The target was a YggL family protein from Limnobacter, possibly a single domain of it. Its binding site combined a face of β-strands, bearing both acidic and hydrophobic side chains, with neighbouring loops and part of a helix.

Target sequence: MYAPNKQRSRRLRKKLHIGEFQEMGFEFEAELEAPTELKVQESLVDAFLSEVVEPRSLTFGGWITGGFIASYGPGFVSEKDREAINEWLVRRPELKNIHVGSLVDAWYPPSRD

The starting binder was an antibody Fv: VH: EVQLQQSGAELVKPGASVKLSCTASGFDFTDSTMHWVKQRPEKGLEWIGRIIVEFGYTKYDPKFQDKATITADTSSNTAYLQLSSLTSEDTAVYYCAGQYGPLLLYWGQGTTLTVSS VL: DIQMTQSPASLSASVGETVTITCRASGNISVPVAWYQQKQGKSPQLLVYNVAFLVDGVPSRFSGSGSGTQYSLKINSLQPEDFGSYYCQHSFFMLYTFGGGTKLEIK

Computed backbone of the complex, before any changes:
């Protein structure tokens, strides 16, 4: 519950990842089209980072077959960001069965999943 | 030079909780994903769950959803596995493992937990 | 959701023999089947990833194969250092599942 007139210091809000320091993100999943050498998967991750993640001030944890995307720093992830990630992934001939999930709080996610 | 050093053996009573630790060196812990695996001789290896360390983002095998809590502390490069409401079925060796790509490539030495009345 | 059923649970063989360990998935899986070796008292070690690719340093007498619901690890010309337990492992959307294991004993 959130008291209307209660304010927390900026330092505490930053430490707890709340308020303007909340980190929203979304997960994605993908399957490899065929058995793929690790080196090729690394190149896909590098391309993912340089072509869509970093240019949009996002950050990524996981692997090309699935992971979590969040804003780099205190910004907010948008529906346009989700769309851009999805569009990049579906254009990869090396990947199939792409699913990009709903926005969630990275540090305080819903109790399921 | 990658090392995962796990905490020492534990002997605990039923009903208690325990927190096992896994300290990483030789790679960027904050940008890693850390896993926990249970091993009883007759059950083999059982995946418990993992944490994407940078975000504190966890997922668990459904069998462990109400038993295990995985956390990480980036200031000490340490991942934790907390097990609650211990029973004799929790007696096992517990491994931490570090993910490289899609692979569980790096493994700690294991921590033996014995739950005994 | 995908369960991995590994067989045999136990296997005895002589040095120099060729053995095959199998893993059956409860549904079709497309990729990331891995195989691990665990020697007694030691942590698991990755041998094979993505069905058939050997980790650097793993002897070429090990080979992985399979597709769909059936996957195999083959060890040609078995050596004394190969005995121990072997586990297949599947990952799907960052969820991991191990097979039940195969204990390989040298006669």
């Amino acid at each position: 519950m959130y008291a209307p007139n209660k304010q927390r210091s900026r330092r505490l809000r930053k430490k707890l990842h709340i308020g303007e320091f909340q980190e929203m993100g979304f997960e994605f999943e993908a399957e490899l089209e065929a058995p793929t050498e690790l080196k090729v998967q690394e190149s896909l991750v590098d391309a993912f980072l340089s072509e869509v993640v970093e240019p949009r001030s996002l950050t990524f944890g996981g692997w090309i077959t699935g992971g979590f995307i969040a804003s780099y720093g205190p910004g907010f992830v948008s529906e346009k960001d989700r769309e851009a990630i999805n569009e990049w992934l579906v254009r990869r001939p090396e990947l199939k069965n792409i699913h990009v999930g709903s926005l969630v709080d990275a540090w305080y996610p819903p109790s399921r999943d | 030079e990658v090392q995962l050093q796990q905490s020492g053996a534990e002997l605990v009573k039923p009903g208690a909780s325990v927190k096992l630790s896994c300290t990483a060196s030789g790679f960027d812990f904050t940008d890693s994903t850390m896993h926990w695996v249970k091993q009883r001789p007759e059950k083999g290896l059982e995946w418990i769950g993992r944490i994407i360390v940078e975000f504190g983002y966890t997922k668990y095998d459904p069998k462990f959803q109400d038993k295990a809590t995985i956390t990480a502390d980036t200031s000490s490069n340490t991942a934790y596995l907390q097990l609650s409401s211990l029973t004799s079925e929790d007696t096992a060796v517990y491994y931490c493992a570090g993910q490289y790509g899609p692979l569980l490539l790096y493994w700690g030495q294991g921590t033996t937990l014995t739950v005994s009345s | 959701d995908i369960q991995m059923t590994q067989s045999p649970a136990s296997l005895s063989a002589s040095v120099g023999e060729t053995v095959t360990i199998t893993c059956r998935a409860s549904g079709n899986i497309s990729v990331p089947v891995a195989w691990y070796q665990q020697k007694q008292g030691k942590s698991p070690q990755l041998l094979v990833y993505n069905v058939a690719f050997l980790v650097d340093g793993v002897p070429s007498r090990f080979s992985g194969s399979g597709s769909g619901t059936q996957y195999s690890l083959k060890i040609n010309s078995l050596q004394p250092e190969d005995f121990g337990s072997y586990y297949c492992q599947h990952s799907f959307f960052m969820l991991y599942t191990f097979g039940g294991g195969t204990k390989l004993e040298i006669k």

Binder residues carry the prefix H: or L: for the heavy or light chain, and target residues have no prefix. Numbering runs sequentially along each chain. All structures and outcomes were computed predictions, and none was measured.

In the starting model, CDR-H2 lay across the strands, touching E27, T59 to G61, F68 and A70. CDR-H3 reached W63 and the helix residues L38 and E42, while the light chain mainly followed the stretch from E29 to L38.

The first mutant combined H:P102V with L:F93Q, and the predicted outcome was a large loss against the starting design. H:P102 had rested against W63, and L:F93 against E29. The mutant could not be placed reliably on the target, so its contacts were unknown and neither mutation could be singled out.

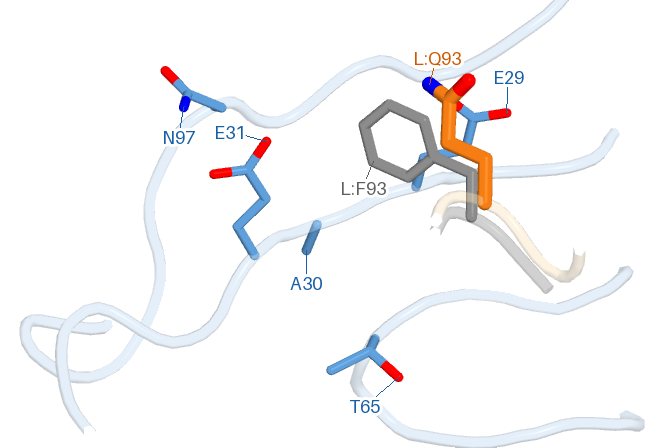
L:F93Q is overlaid on the earlier pose near E29, E31 and T65, with the old side chain gray, the new one orange and target residues blue. Throughout, dashed lines are the polar contacts of just the one model drawn; the text counts only contacts that most of the models share.

H:E54H and H:G56L were evaluated together and helped predicted binding. Histidine kept the glutamate's hydrogen bond to T59, while leucine lay against W107, which glycine had only grazed. L:F92 lost its contact with E31. Added hydrophobic contact or the removal of a negative charge facing an acidic site could have explained the gain. Both mutations were kept.

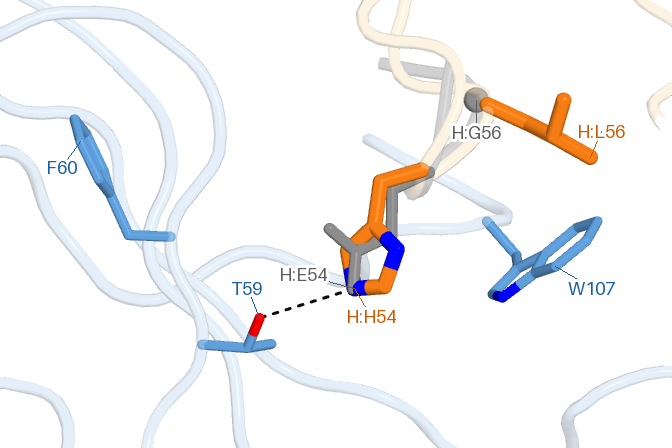
H:E54H and H:G56L are shown with T59, F60 and W107.

When H:Y57N and L:F93V were introduced, predicted affinity fell sharply. H:Y57 had hydrogen-bonded to E27 and touched F68 and P109, while L:F93 had made a backbone hydrogen bond to E29 and touched target residue H99. No dependable pose emerged. Losing two aromatic rings was a plausible cause, but their shares could not be separated.

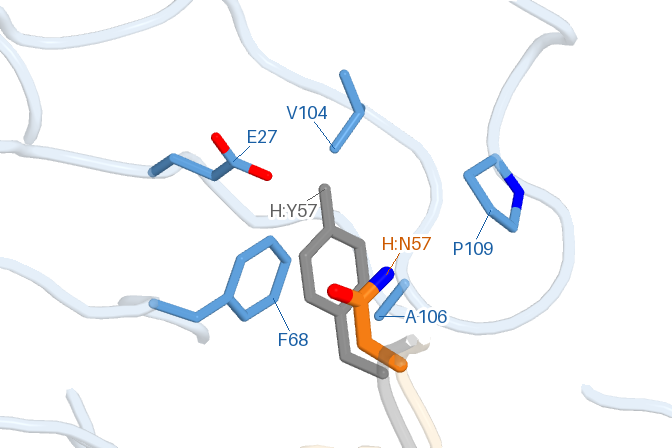
H:Y57N is overlaid on the earlier pose beside E27, F68 and P109.

For L:N50E, the predicted outcome relative to the best design so far was a gain. This CDR-L2 residue exchanged a hydrogen bond to the backbone of T36 for one to Q41 in the helix. A glutamine amide can donate a hydrogen bond to a carboxylate, which may have suited glutamate here. The mutation was carried forward.

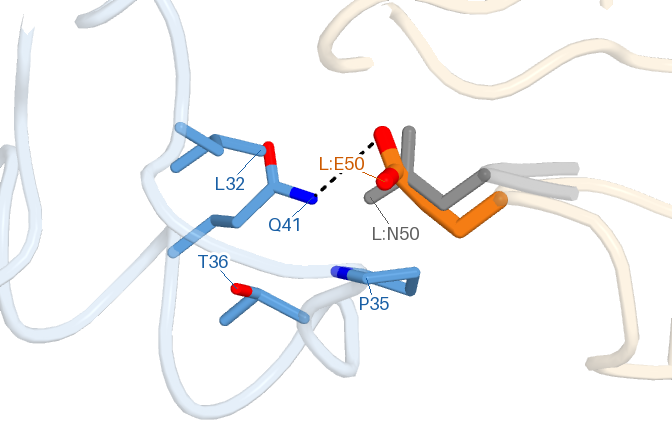
L:N50E is shown with P35, T36 and Q41.

L:V31I neither helped nor hurt modelled binding. Neither side chain made a lasting contact with the target, so the extra carbon apparently had little to act on. Valine stayed.

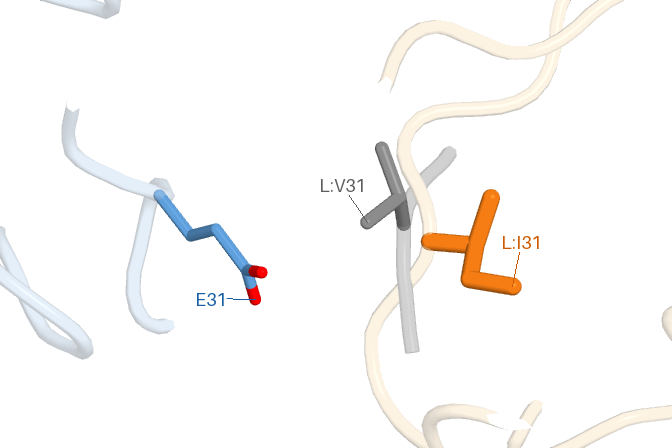
L:V31I is shown near E31.

With H:Y57P in the binder, expected affinity fell. Proline still touched E27 and F68 but lacked the hydrogen bond to E27 and the contact with P109, and H:F55 came away from F60. The tyrosine's reach and hydroxyl probably mattered, although proline may also have strained the loop.

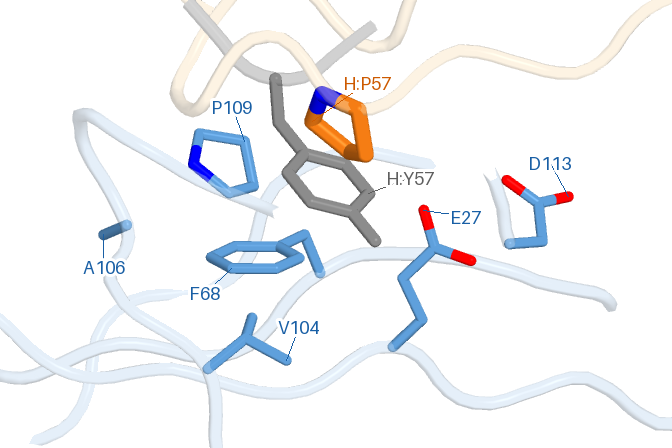
H:Y57P is shown with E27, F68 and P109.

The computed result for L:F93S was a gain, and serine was retained. Phenylalanine had lain against E29 and E31, whereas serine only brushed E29. Elsewhere, H:Q65 gained contact with D113. A small polar residue may have suited these acidic neighbours, but the local contacts did not explain the improvement. Because the ring proved dispensable, suspicion for the earlier paired losses moved toward H:P102V and H:Y57N, without clearing glutamine or valine at L:93.

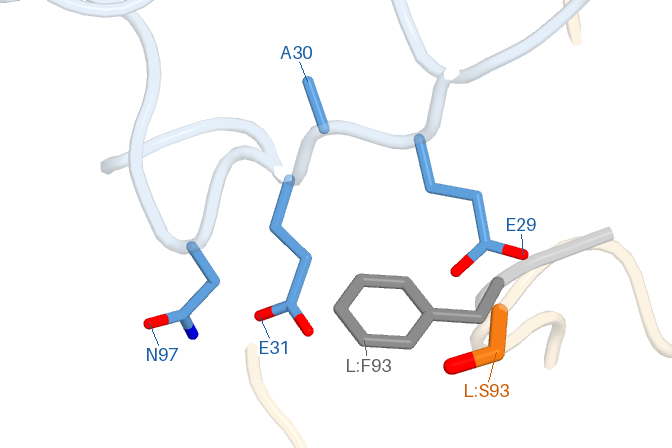
L:F93S is shown with E29, A30 and E31.

H:F55K hurt predicted binding. Phenylalanine had covered a patch formed by T59, F60, G61, F68 and A70. Lysine made a salt bridge to E23 and touched A70 and W107, but the binder shifted and H:Q65 lost D113. The new charge pair apparently could not replace a ring buried against a largely nonpolar surface.

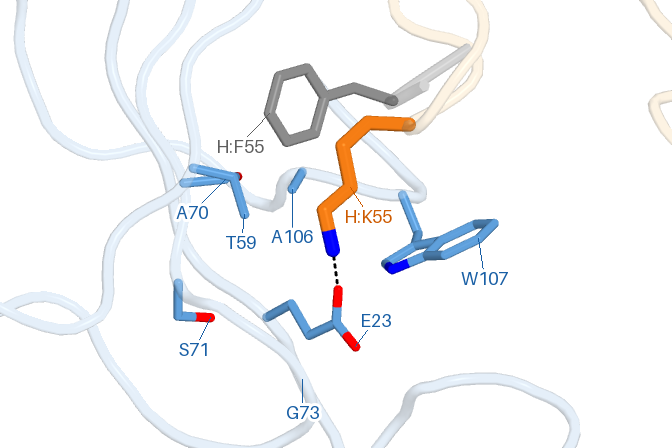
H:F55K is shown with E23, T59, A70 and W107.

Introducing H:G101L and H:L103K lowered predicted affinity greatly. H:G101 had lightly touched L38 and W63, and its replacement settled against L38. H:K103 lost the leucine's slight contact with L38, and L:Y49 lost E37. These modest changes did not account for so large a fall, though a disturbed CDR-H3 conformation was one possibility.

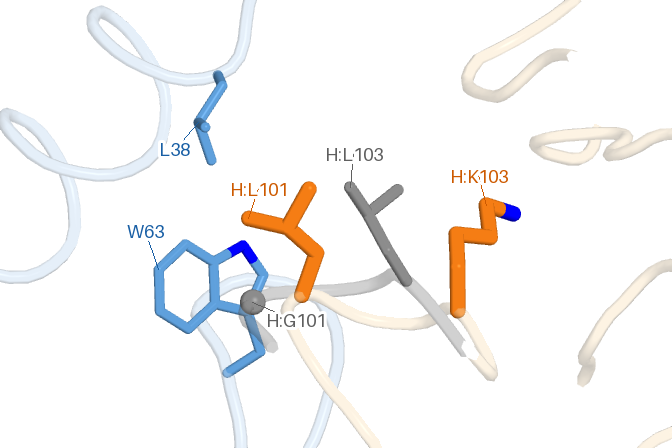
H:G101L and H:L103K are shown with L38 and W63.

For L:E50N with L:M94G, the modelled outcome was a loss. Asparagine returned to the T36 backbone, giving up P35 and Q41, and L:Y49 lost its hydrogen bond to the L38 backbone. L:M94 had lain over G66 and G67, where the absence of side chains allows close approach, whereas glycine merely grazed E29. Either mutation could have been responsible.

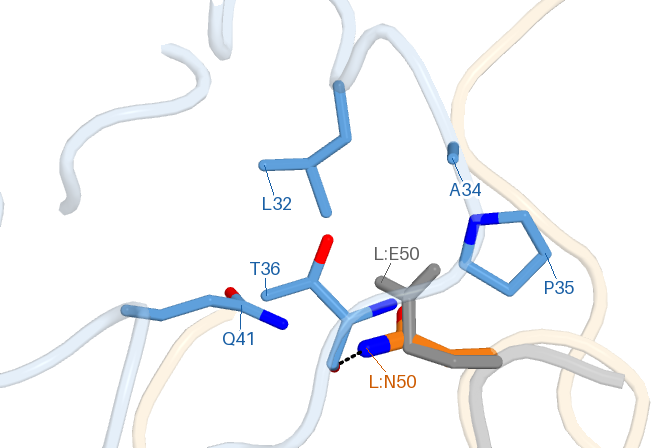
L:E50N is shown with P35, T36 and Q41.

L:F53K was evaluated next and weakened computed binding. The ring had lain along P35, T36 and E37, but lysine scarcely reached E37 despite their opposite charges. The binder moved, bringing CDR-L1 against L32, P35 and T36 while L:Y49 lost its E37 contact and L38 hydrogen bond, and H:Q65 left D113. This target loop seemed to prefer a broad, flat partner.

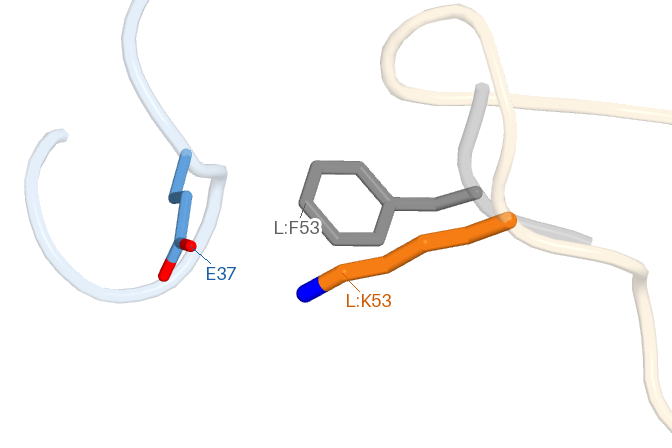
L:F53K is shown beside E37, with the old binder overlaid on the new pose.

When H:I52G was introduced, expected affinity dropped steeply. Isoleucine had fitted against G61 and G67, and glycine made no persistent contact. The pose changed, with L:M94 reaching E27 but H:F55 losing F60 and H:Q65 losing D113. The binder probably needed to supply the bulk that these target glycines lacked.

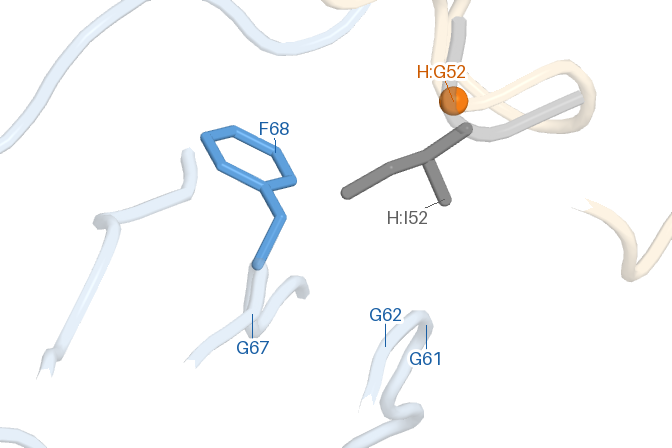
H:I52G is shown with G61, G62, G67 and F68.

The predicted outcome for H:K59E was a large loss. A salt bridge to E27 gave way to two negative charges close together, while H:Y57 no longer rested against E27 and H:Q65 left D113. Replacing attraction with repulsion was the likely cause.

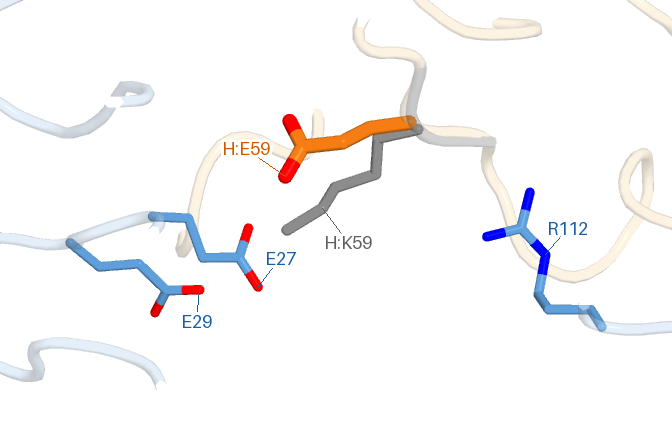
H:K59E is shown with E27, E29 and R112.

H:L56I with L:S93G made no clear difference to modelled binding, and neither was kept. By this stage H:L56 only grazed W107, and isoleucine did the same. Glycine likewise matched the serine's faint contact with E29, consistent with some tolerance at both positions.

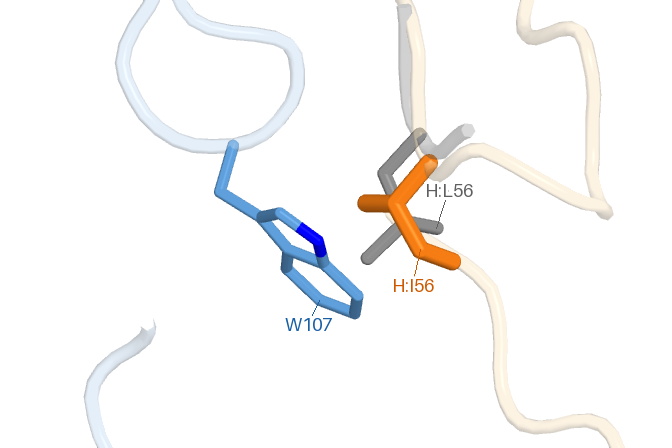
H:L56I is shown beside W107.

With H:H54K and L:P32Q in place, predicted affinity rose. H:H54 had by now been only lightly touching T59, whereas lysine hydrogen-bonded to both T59 and the F60 backbone. L:Q32 reached T65, where proline had made no regular contact. Nearby, L:F92 and L:S93 closed on E29, and L:M94 on G62. Longer polar side chains may have bridged gaps at both positions, but the credit could not be divided. Both were carried forward.

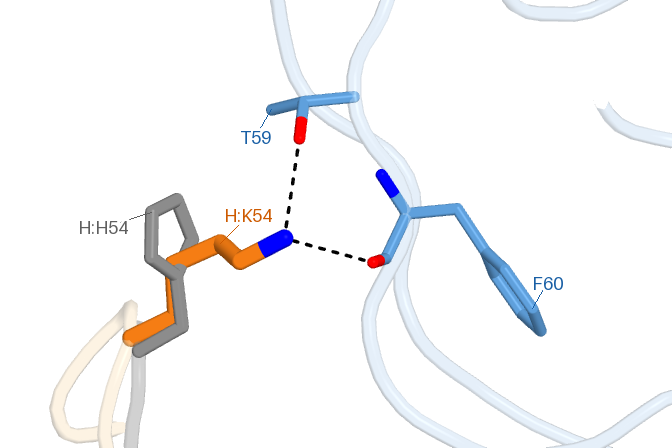
H:H54K is shown with T59 and F60.

For L:E50N alone, the computed outcome was about level with the best design so far, and glutamate stayed. This time asparagine kept the hydrogen bond to Q41. It lost P35, which L:V51 picked up, while H:P102 gained L38 and H:Q65 no longer lay against R112. Reaching Q41 may therefore have mattered more than charge. The result also cast suspicion on L:M94G in the earlier pair, although the background differed.

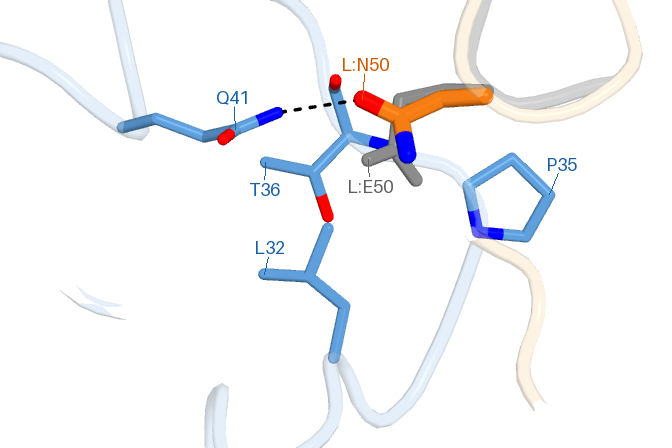
L:E50N is shown with L32, P35, T36 and Q41.

H:F55K and L:Q32F together hurt predicted binding severely. H:K55 again paired with E23, keeping F68 and A70 but losing T59 and F60, and L:F32 did not maintain the contact with T65. H:Y57 gained P109, but H:K54 lost its bond to F60, and H:Y60 and H:Q65 lost interactions with R112. H:F55K had already been unfavorable alone, so it probably contributed, while the effect of L:Q32F remained uncertain.

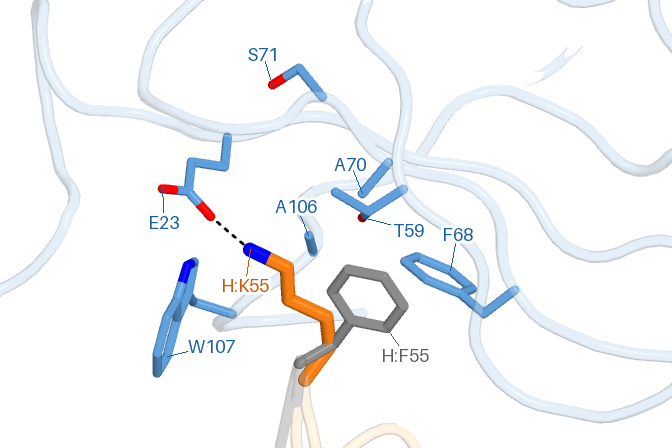
H:F55K is shown with E23, T59, F68 and A70.

The best design overall carried H:E54K, H:G56L, L:P32Q, L:N50E and L:F93S. Its interface was modelled with confidence, and it was predicted to bind far better than the starting design.

Final sequence: VH: EVQLQQSGAELVKPGASVKLSCTASGFDFTDSTMHWVKQRPEKGLEWIGRIIVKFLYTKYDPKFQDKATITADTSSNTAYLQLSSLTSEDTAVYYCAGQYGPLLLYWGQGTTLTVSS VL: DIQMTQSPASLSASVGETVTITCRASGNISVQVAWYQQKQGKSPQLLVYEVAFLVDGVPSRFSGSGSGTQYSLKINSLQPEDFGSYYCQHSFSMLYTFGGGTKLEIK

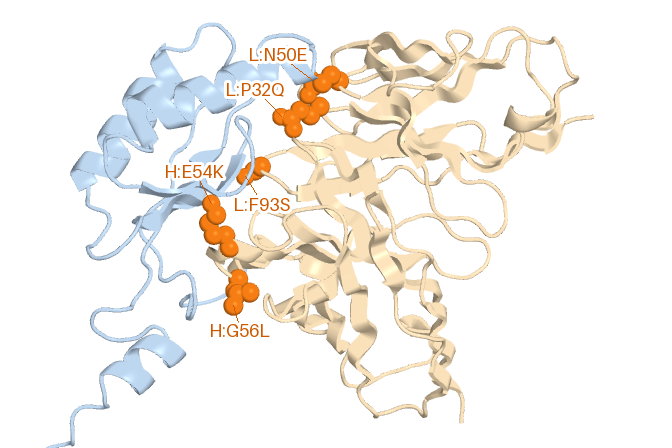
The whole final complex is shown with the target pale blue, the binder pale orange and the side chains that differ from the start as orange spheres.

Against the target's strands, the predictions favored a hydrophobic centre in CDR-H2: an aliphatic side chain at H:52 over G61, and an aromatic ring at H:55 against F60, F68 and A70. Beside it, E27 was best met by tyrosine at H:57 and a positive charge at H:59. A long hydrogen-bond donor at H:54, an aliphatic residue at H:56 and glutamine at L:32 accompanied gains, though only within pairs of mutations.

Along the loop and helix, the predictions favored a ring at L:53 over P35 to E37, a hydrogen-bonding partner for Q41 at L:50, and a small residue at L:93 beside E29. Evidence for keeping L:M94 and H:G101 to H:L103 came only from double mutants, and H:Y100, which contacted L38 and E42, was never varied. The changes to avoid were a negative charge facing E27, removal of the side chain at H:52, proline at H:57, and lysine in place of the ring at H:55 or L:53, even with an acidic target residue nearby.